# A Three-Helix Minibinder on a Bacterial V-Type ATPase Subunit

Phe15 is the only aromatic residue in this binding site, and it sits on a target helix beside Gly14 and Ala11. Around it lie the prolines Pro77 and Pro79, then a greasy strand surface built from Ile46, Leu48, Leu72 and Val74. The target is the F subunit of a bacterial vacuolar H+-transporting two-sector ATPase, a rotary machine that couples ATP to ion movement across membranes.

Target sequence: MKVLVIGHPEAVLGFSLTGVRGQAASTAEEVNQALDDALASKETGIILVTQDVAGLIQPRMDDLKLHSTIPLVVEIPSPAGVSADQPSLGEIVLRAIGIKL

The binder is a bundle of three helices. Helix 1 crosses the strands and reaches Phe15, helix 2 leans on the target helix around Leu89 and Val93, and helix 3 runs from Met1 to Thr18.

Starting binder sequence: SMSSSEVLKLLIRQVAAIMFSGEPSPEAVREVLEFFRALKAREDSELQELVEEMEEILENLLEIVEN

Predicted starting complex, target first:
């Protein structure tokens, strides 16, 4: 199973450094096309969509986030959004209190 | 309590936050990697391939951040 990131070129480039494939998309049509292609592929196990482009098609993103299990669809922070709104690792740990890690 | 898939999504969002921060630290990457390894140790076959793929991504990120 592979990971695909959908977002503006900056996000795609960042993830490419770690070996993650990317699809640059900046319009609703482009995001929908990238999602259609990834969902049709049996090789993709995780689809990451940055919040800035996810917002262009938010009803579809909300549906996929809730209902898709393979591939797993995750809305992630965009590069522009990280400085303002991201939880600390401490907040991650607090949210995970209900399971043993 | 959170399901394994919910924990995985939360950890993935944290990876993106670290990757896009102005000064990602090796310590932050190692901490998240430890959570992925703990999740892998408890996970059955449904999510195990996805957790292993994310572990590889984080190991690559750690190498980049350390160098």
């Amino acid at each position: 199973m592979k990971v695909l990131v959908i977002g503006h070129p900056e996000a795609v480039l960042g993830f490419s450094l770690t070996g993650v494939r990317g699809q640059a998309a900046s319009t609703a049509e482009e995001v929908n096309q990238a999602l259609d292609d990834a969902l049709a592929s049996k090789e993709t196990g995780i689809i990451l969509v940055t919040q800035d482009v996810a917002g262009l098609i938010q009803p579809r993103m909300d549906d996929l986030k809730l209902h898709s299990t393979i591939p797993l669809v995750v809305e992630i922070p965009s590069p522009a959004g990280v400085s303002a709104d991201q939880p600390s690792l401490g907040e991650i740990v607090l949210r995970a209190i209900g399971i043993k890690l | 309590s959170m399901s394994s898939s919910e924990v995985l999504k939360l950890l993935i969002r944290q990876v993106a936050a670290i990757m896009f921060s102005g000064e990602p630290s090796p310590e932050a990457v190692r901490e998240v990697l430890e959570f992925f390894r703990a999740l892998k140790a408890r996970e059955d076959s449904e999510l195990q391939e996805l957790v292993e793929e994310m572990e590889e991504i984080l190991e690559n990120l750690l190498e980049i951040v350390e160098n």

Structures and outcomes alike are computed, with no experiment behind them. Each step applies its mutations to the parent, the best design so far.

## L10Y, F20Y, L50F and E53D

A change is made to the binder: L10Y, F20Y, L50F and E53D. The predicted outcome for binding is a large decline, and the parent stays. In the parent, binder Phe20 on helix 1 fills a pocket of target Ala11, Phe15, Pro77, Ser78, Pro79 and Val82, while Leu50 on helix 3 covers Met1, Gly45 and Ile46. Leu10 has no lasting contact and Glu53 only grazes the first strand. The variant has no reliable predicted placement, so new contacts cannot be read. One possible factor is the hydroxyl that Tyr20 brings to a mostly nonpolar pocket.

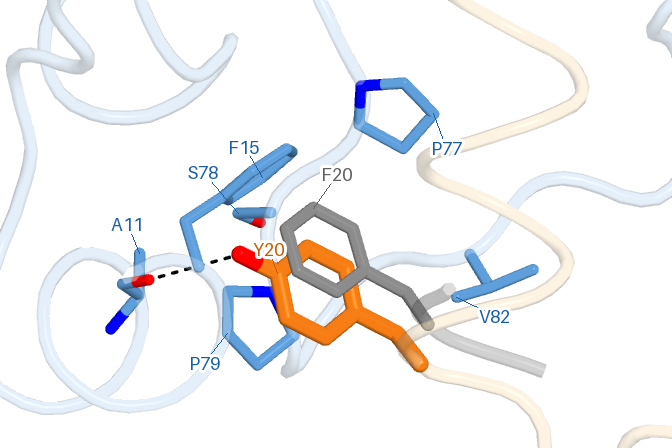
Close-up of F20Y, with the old side chain in gray, the new one in orange and target residues Ala11, Phe15, Pro77, Ser78, Pro79 and Val82 in blue. Each close-up shows one of several predicted models, with close polar atoms joined by dashes; the text follows the consensus of the predictions, so the two can differ.

## S1K and L11I

Predicted outcome of S1K and L11I: strongly destabilizes the complex with the target. Neither mutation is kept. Ser1, in the leading loop, and Leu11, on helix 1, both lack steady target contacts in the parent. Afterward binder Lys1 skims target Gly98 and binder Ile11 gains packing on target Ile92. Those are small gains if anything, so the contacts do not explain the drop.

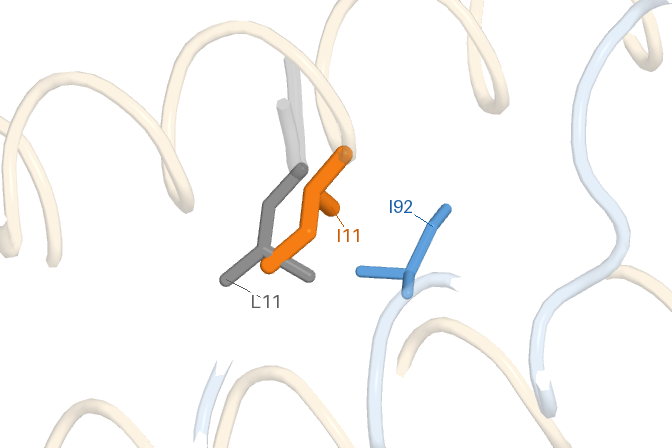
Close-up of L11I beside target Ile92.

## L11D and I57V

The L11D and I57V variant is predicted to show far weaker binding than the parent, which is retained. Binder Ile57, on helix 3, rests on target Val3 and Val20, and valine would only trim it. Leu11 does not touch the target steadily. With both mutations the model finds no dependable pose. The sharper chemical change is at position 11, where a charge replaces a greasy chain that may help hold the binder's own helices together, but the pair is not separated.

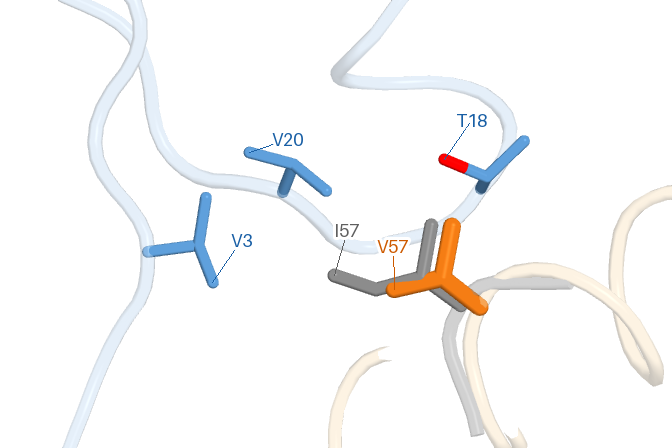
Close-up of I57V beside target Val3, Thr18 and Val20.

## L10Y, F20I, F35Y and L39Y

A change is made to the binder: L10Y, F20I, F35Y and L39Y. The predicted outcome for binding is a large decline, so the parent is unchanged. Binder Ile20 keeps target Ser78 and Pro79 but gives up Ala11, Phe15, Pro77 and Val82. On helix 2, binder Phe35 had packed on target Val93 and Leu101; Tyr35 holds neither. Tyr10 and Tyr39 make no steady contact, and Arg13 lets go of Glu75 and Ile76. New touches from Met19 to Thr18 and Glu53 to Met1 do not make up for this. Isoleucine is probably too small to fill the space phenylalanine occupied.

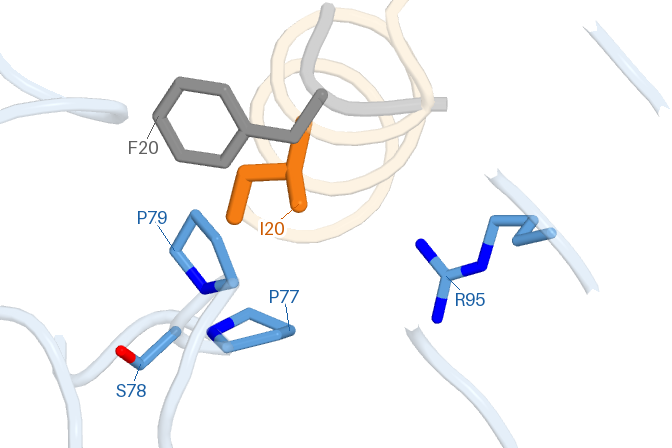
Close-up of F20I, with the old binder laid onto the new pose, near target Pro77, Ser78, Pro79 and Arg95.

## E34R and E53L

Predicted outcome of E34R and E53L: stabilizes the complex with the target. The gain is plain, and both mutations carry forward in a new parent. Position 34, on helix 2, touches no target residue before or after. On helix 3, Glu53 had only brushed target Met1, Lys2 and Val3, whereas Leu53 packs firmly on them and on Ile46. A nonpolar chain likely suits this largely greasy patch better than a charged one, though E34R is not tested apart. Binder Val7 also gains Ala96 and Leu50 gains Leu72, while Ile12 loses Leu48.

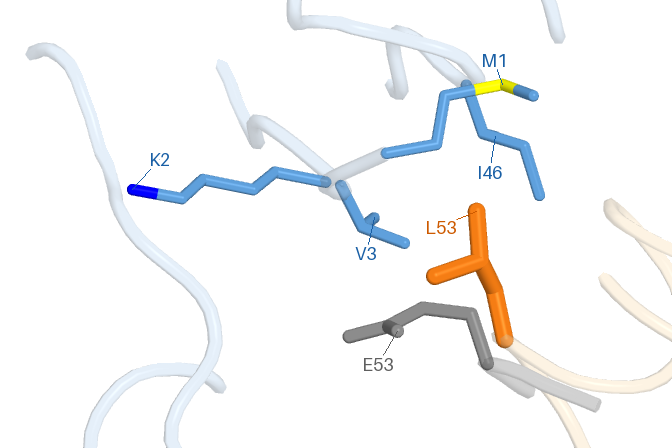
Close-up of E53L beside target Met1, Lys2, Val3 and Ile46.

## M2L, F35R, E46D and L61V

The M2L, F35R, E46D and L61V variant is predicted to show weaker binding than the parent, by a clear margin, and is set aside. Binder Phe35 had packed on target Leu89 and Val93; Arg35 moves to Leu94 instead. Binder Leu2 trades Met2's hold on Arg95 for a light touch on Val93, Asp46 drops Ile70, and Val61 still covers Thr18. Nearby, Glu31 and Val32 both lose Leu89. A charged arginine is probably a poor match for the nonpolar surface that Phe35 covered.

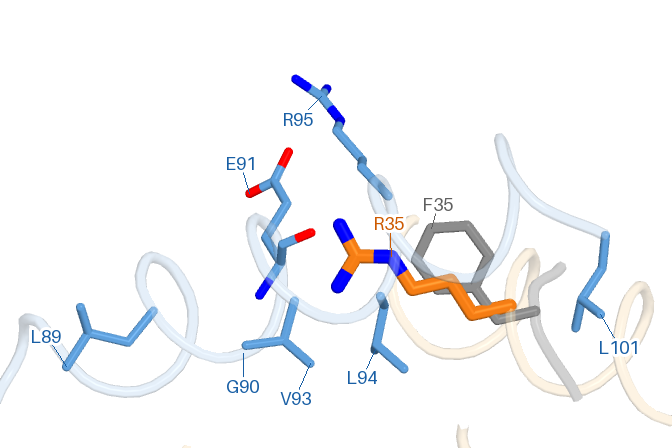
Close-up of F35R near target Leu89, Gly90, Glu91, Val93, Leu94, Arg95 and Leu101.

## M19I and L50Q

A change is made to the binder: M19I and L50Q. The predicted outcome for binding is essentially no change, and the parent remains. Binder Ile19, near the end of helix 1, keeps Met19's packing on target Gly14 and Phe15. Gln50 retains Ile46 but gives up Met1, Gly45 and Leu72, gaining a side-chain hydrogen bond to the backbone of target Thr69. That polar contact may offset the lost greasy packing.

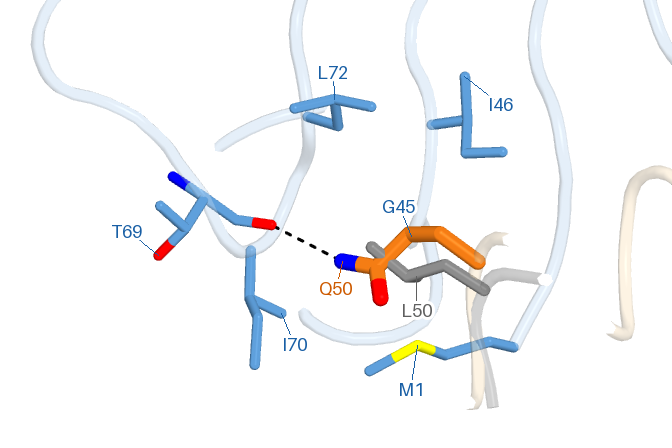
Close-up of L50Q near target Met1, Gly45, Ile46, Thr69, Ile70 and Leu72.

## L10Q, R13D, V32P and L53Y

Predicted outcome of L10Q, R13D, V32P and L53Y: strongly destabilizes the complex with the target. The parent stands. In it, binder Leu10 meets target Ile92, Arg13 lies over Glu75, Ile76 and Pro77, Val32 touches Leu89, and Leu53 covers Met1, Lys2, Val3 and Ile46. The variant yields no trustworthy placement, so none of these can be followed. Proline within helix 2 is a likely contributor, since it disrupts helical hydrogen bonding, but the mutations arrive together.

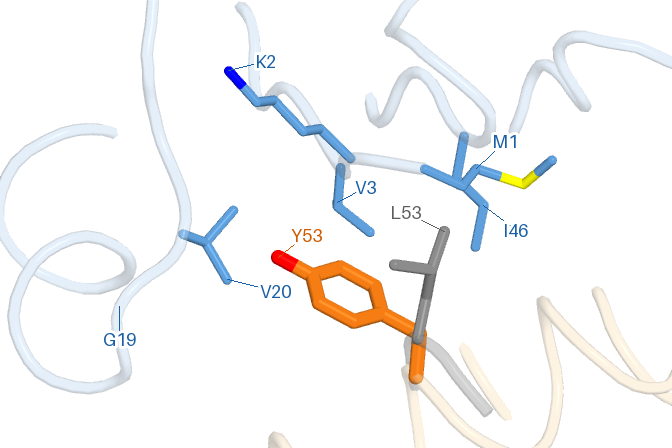
Close-up of L53Y near target Met1, Lys2, Val3, Gly19, Val20 and Ile46.

## R13L, E31D, E49K and L50A

The R13L, E31D, E49K and L50A variant is predicted to show far weaker binding than the parent, which is kept. Binder Leu13 holds target Ile76 but not Glu75 or Pro77. Ala50 retains only Ile46, letting go of Met1, Gly45 and Leu72; its short side chain probably cannot span that patch. Asp31 still reaches Leu89, and Lys49 even firms up the contact with Met1. Elsewhere on helix 1, Lys9 loses Val74, Ile12 loses Ile46 and Ala16 loses Phe15.

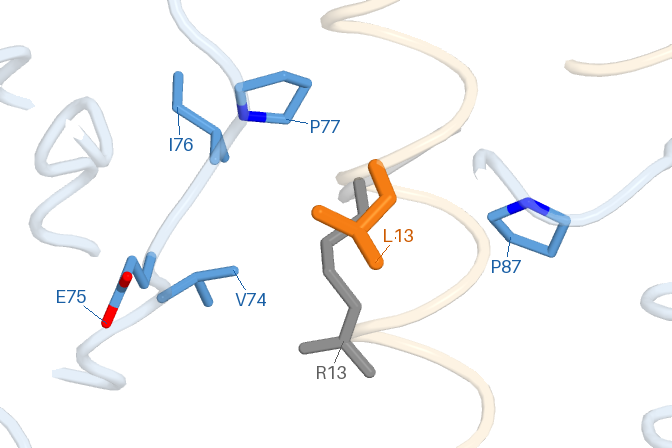
Close-up of R13L near target Val74, Glu75, Ile76, Pro77 and Pro87.

## M19I, G22P, E46D and Q48R

A change is made to the binder: M19I, G22P, E46D and Q48R. The predicted outcome for binding is a clear improvement, and all of these mutations enter the new parent. Binder Ile19 keeps target Gly14 and Phe15 and adds Thr18, whose methyl group offers a nonpolar surface that may help. Asp46 holds on to Ile70. Pro22, in the loop after helix 1, and Arg48, on helix 3, touch nothing on the target. Binder Ile12 regains Leu48 and Arg42 reaches Ile99. No single mutation can claim the gain.

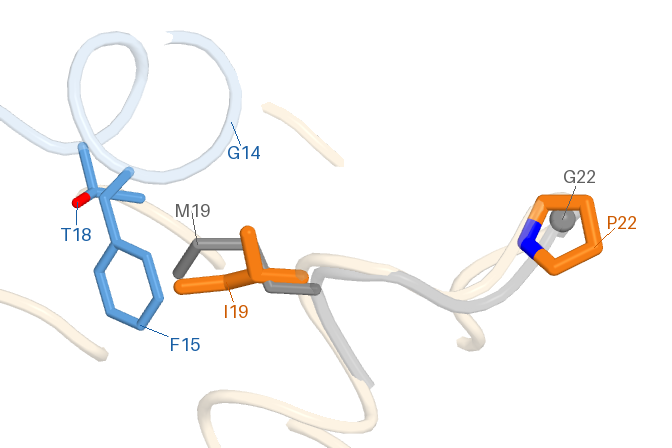
Close-up of M19I and G22P near target Gly14, Phe15 and Thr18.

## K9V, A28L, N60H and I64T

Predicted outcome of K9V, A28L, N60H and I64T: destabilizes the complex with the target, plainly. The parent holds. Binder Lys9, on helix 1, packs on target Leu72 and Val74 while its side chain hydrogen-bonds to the backbone of Lys65. Val9 keeps the packing but cannot make that bond, a probable cost. Leu28 gains firm contact with Leu89, and His60 preserves the bond to Thr18's backbone but not the packing. Thr64 exchanges packing on Leu17 and Thr18 for a hydrogen bond to Leu17's backbone.

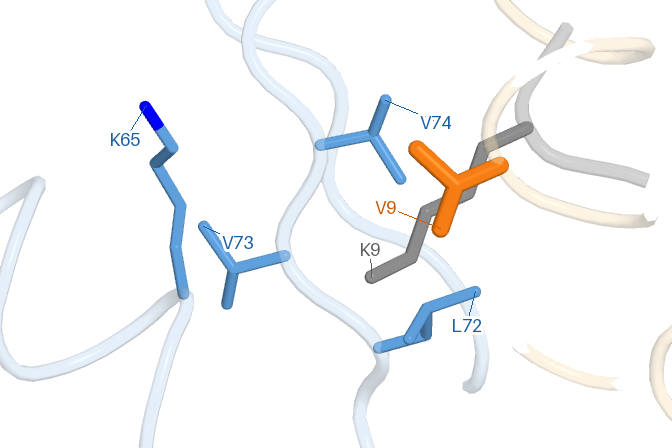
Close-up of K9V near target Lys65, Leu72, Val73 and Val74.

## K9L and Q14M

The K9L and Q14M variant is predicted to show far weaker binding than the parent, so neither mutation is adopted. Binder Leu9 again covers target Leu72 and Val74 without the hydrogen bond to Lys65, a loss that likely matters. Met14 abandons Gln14's contacts with Leu89 and Ile92. Binder Leu10 also leaves Arg95, and Ile12 leaves Ile46 and Leu48. The two mutations are not tested apart.

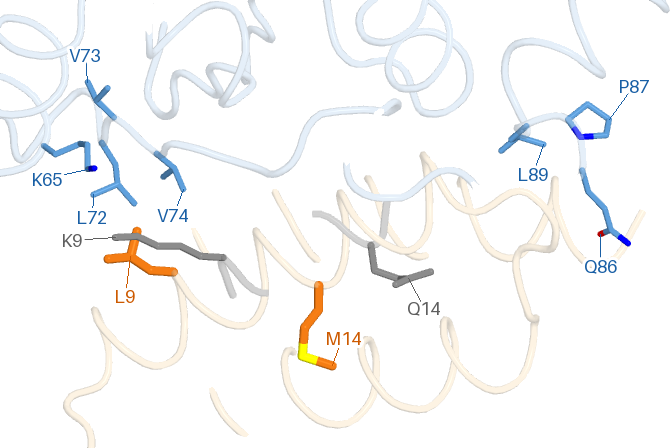
Close-up of K9L and Q14M near target Lys65, Leu72, Val73, Val74, Gln86, Pro87 and Leu89.

## V7T and L53I

A change is made to the binder: V7T and L53I. The predicted outcome for binding is no real change, and the parent stays. Binder Thr7 only skims target Ile99, where Val7 had packed. Ile53 keeps Met1 but drops Lys2, Val3 and Ile46. Met2, Leu10 and Gln14 also lose contacts, with Arg95, Ile92 and Leu89 respectively. The thinner contacts do not explain why the prediction holds level.

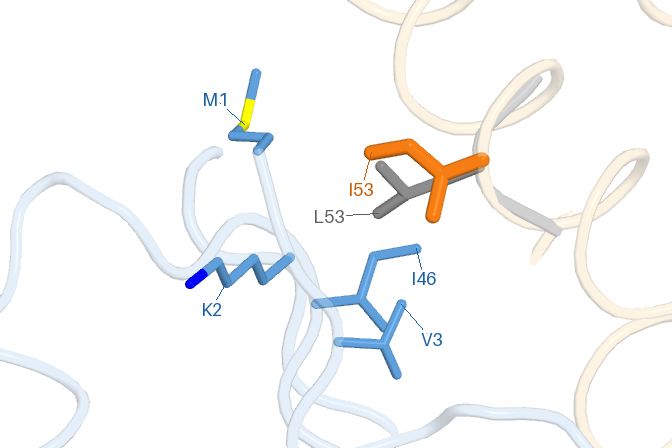
Close-up of L53I near target Met1, Lys2, Val3 and Ile46.

## E31I and E49I

Predicted outcome of E31I and E49I: leaves the complex with the target about unchanged. Neither is carried forward. Binder Ile31, on helix 2, loses Glu31's contact with target Leu89, while Ile49, on helix 3, keeps Met1. Met2 releases Arg95, and Arg13 gives up its hydrogen bond to Glu75's backbone. These contacts are probably peripheral, given the level result.

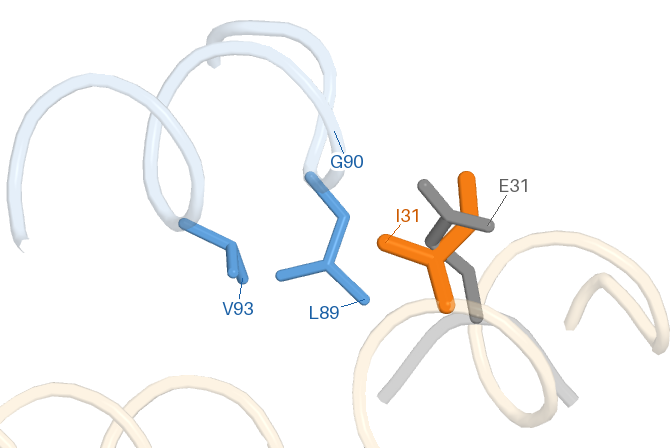
Close-up of E31I near target Leu89, Gly90 and Val93.

## L10F, I19L, D46E and L53F

The L10F, I19L, D46E and L53F variant is predicted to show weaker binding than the parent, by a plain margin, and the parent is retained. Binder Phe53 keeps only target Lys2, losing Met1, Val3 and Ile46; the bulky ring may not fit where leucine did. Leu19 loses Thr18 but keeps Gly14 and Phe15. Phe10 swaps Arg95 for Leu89 and still meets Ile92, and Glu46 stays on Ile70.

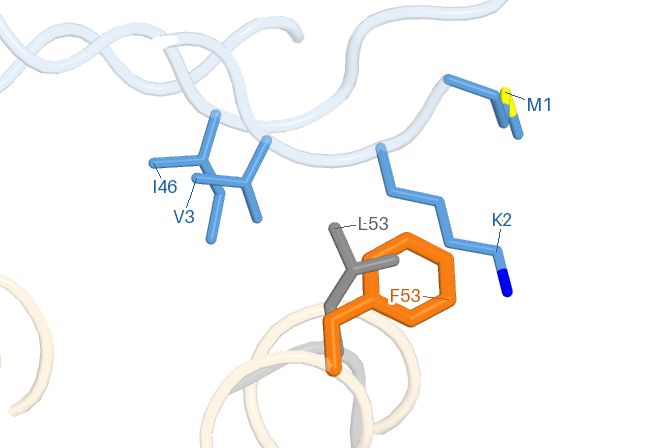
Close-up of L53F near target Met1, Lys2, Val3 and Ile46.

## V7Q, R13V, E31D and A38K

A change is made to the binder: V7Q, R13V, E31D and A38K. The predicted outcome for binding is about no change, and the parent continues. Binder Val13 merely grazes target Val74, Glu75 and Pro77, losing Arg13's packing on Ile76 and its hydrogen bond to Glu75's backbone. Gln7 shifts from Ile99 to Leu101, Asp31 loses Leu89, and Lys38 stays on Leu101. The contacts alone would suggest a loss, and they do not show what balances it.

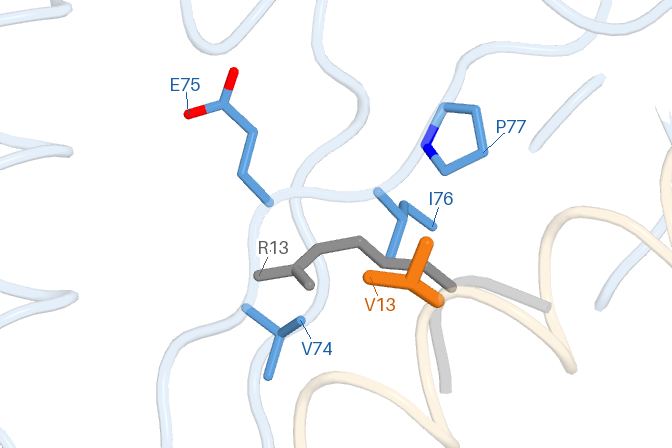
Close-up of R13V near target Val74, Glu75, Ile76 and Pro77.

## F36L, R42E, S45G and L50Q

Predicted outcome of F36L, R42E, S45G and L50Q: stabilizes the complex with the target, a clear gain, and all the mutations are carried forward. Binder Gln50 still packs on target Met1, Ile46 and Leu72, and its side chain now hydrogen-bonds to the backbones of Gly45 and Thr69. A polar chain that also covers nonpolar neighbors plausibly suits this edge, though the mutations come as a set. Leu36 and Gly45 of the binder make no steady target contact, and Glu42 gives up Ile99. Asp46 gains Met1.

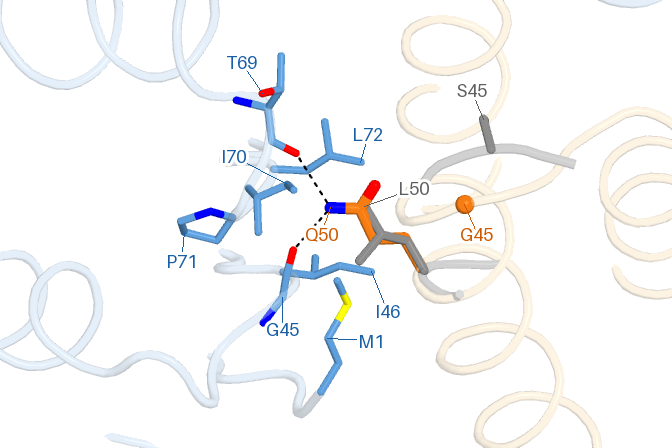
Close-up of L50Q and S45G near target Met1, Gly45, Ile46, Thr69, Ile70, Pro71 and Leu72.

## The best design

This last variant is the overall best, predicted to bind far better than the starting design.

Final binder sequence: SMSSSEVLKLLIRQVAAIIFSPEPSPEAVREVLRFLRALKAEEDGDLREQVELMEEILENLLEIVEN

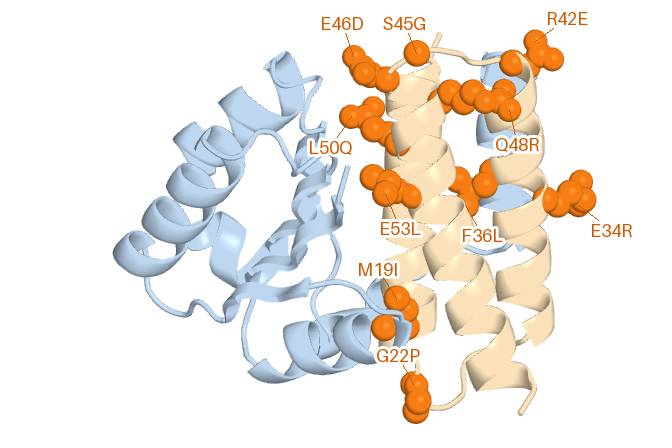
The whole final complex, with the target in pale blue, the binder in pale orange and the side chains that differ from the start as orange spheres.

## What this target wants from a binder

The predictions favor a large, purely nonpolar ring at binder position 20, set among target Phe15, Pro77 and Pro79; the tyrosine and isoleucine sets both fare far worse. Phenylalanine at 35 likewise looks preferable to tyrosine or arginine against Val93. Position 19 suits isoleucine, which can cover Gly14, Phe15 and sometimes Thr18.

At position 9, lysine is favored because it combines packing on the strands with a hydrogen bond to Lys65's backbone; both greasy replacements sit in weaker predicted variants. Position 53 calls for a medium-sized nonpolar chain: leucine enters with a gain, isoleucine holds level, and aromatic rings appear only in losing sets. Position 50 favors glutamine, level in one set and better in another, over alanine or phenylalanine. Asn60 is worth keeping for its bond to Thr18's backbone, though its role is not isolated.

Positions 7 and 31 look forgiving, and so does 13 with valine, although leucine and aspartate there belong to far weaker predicted sets. The predictions advise against proline inside a helix and changes at Leu11, even though that residue barely meets the target. Since most mutations were tried in groups, these are preferences to test, one residue at a time.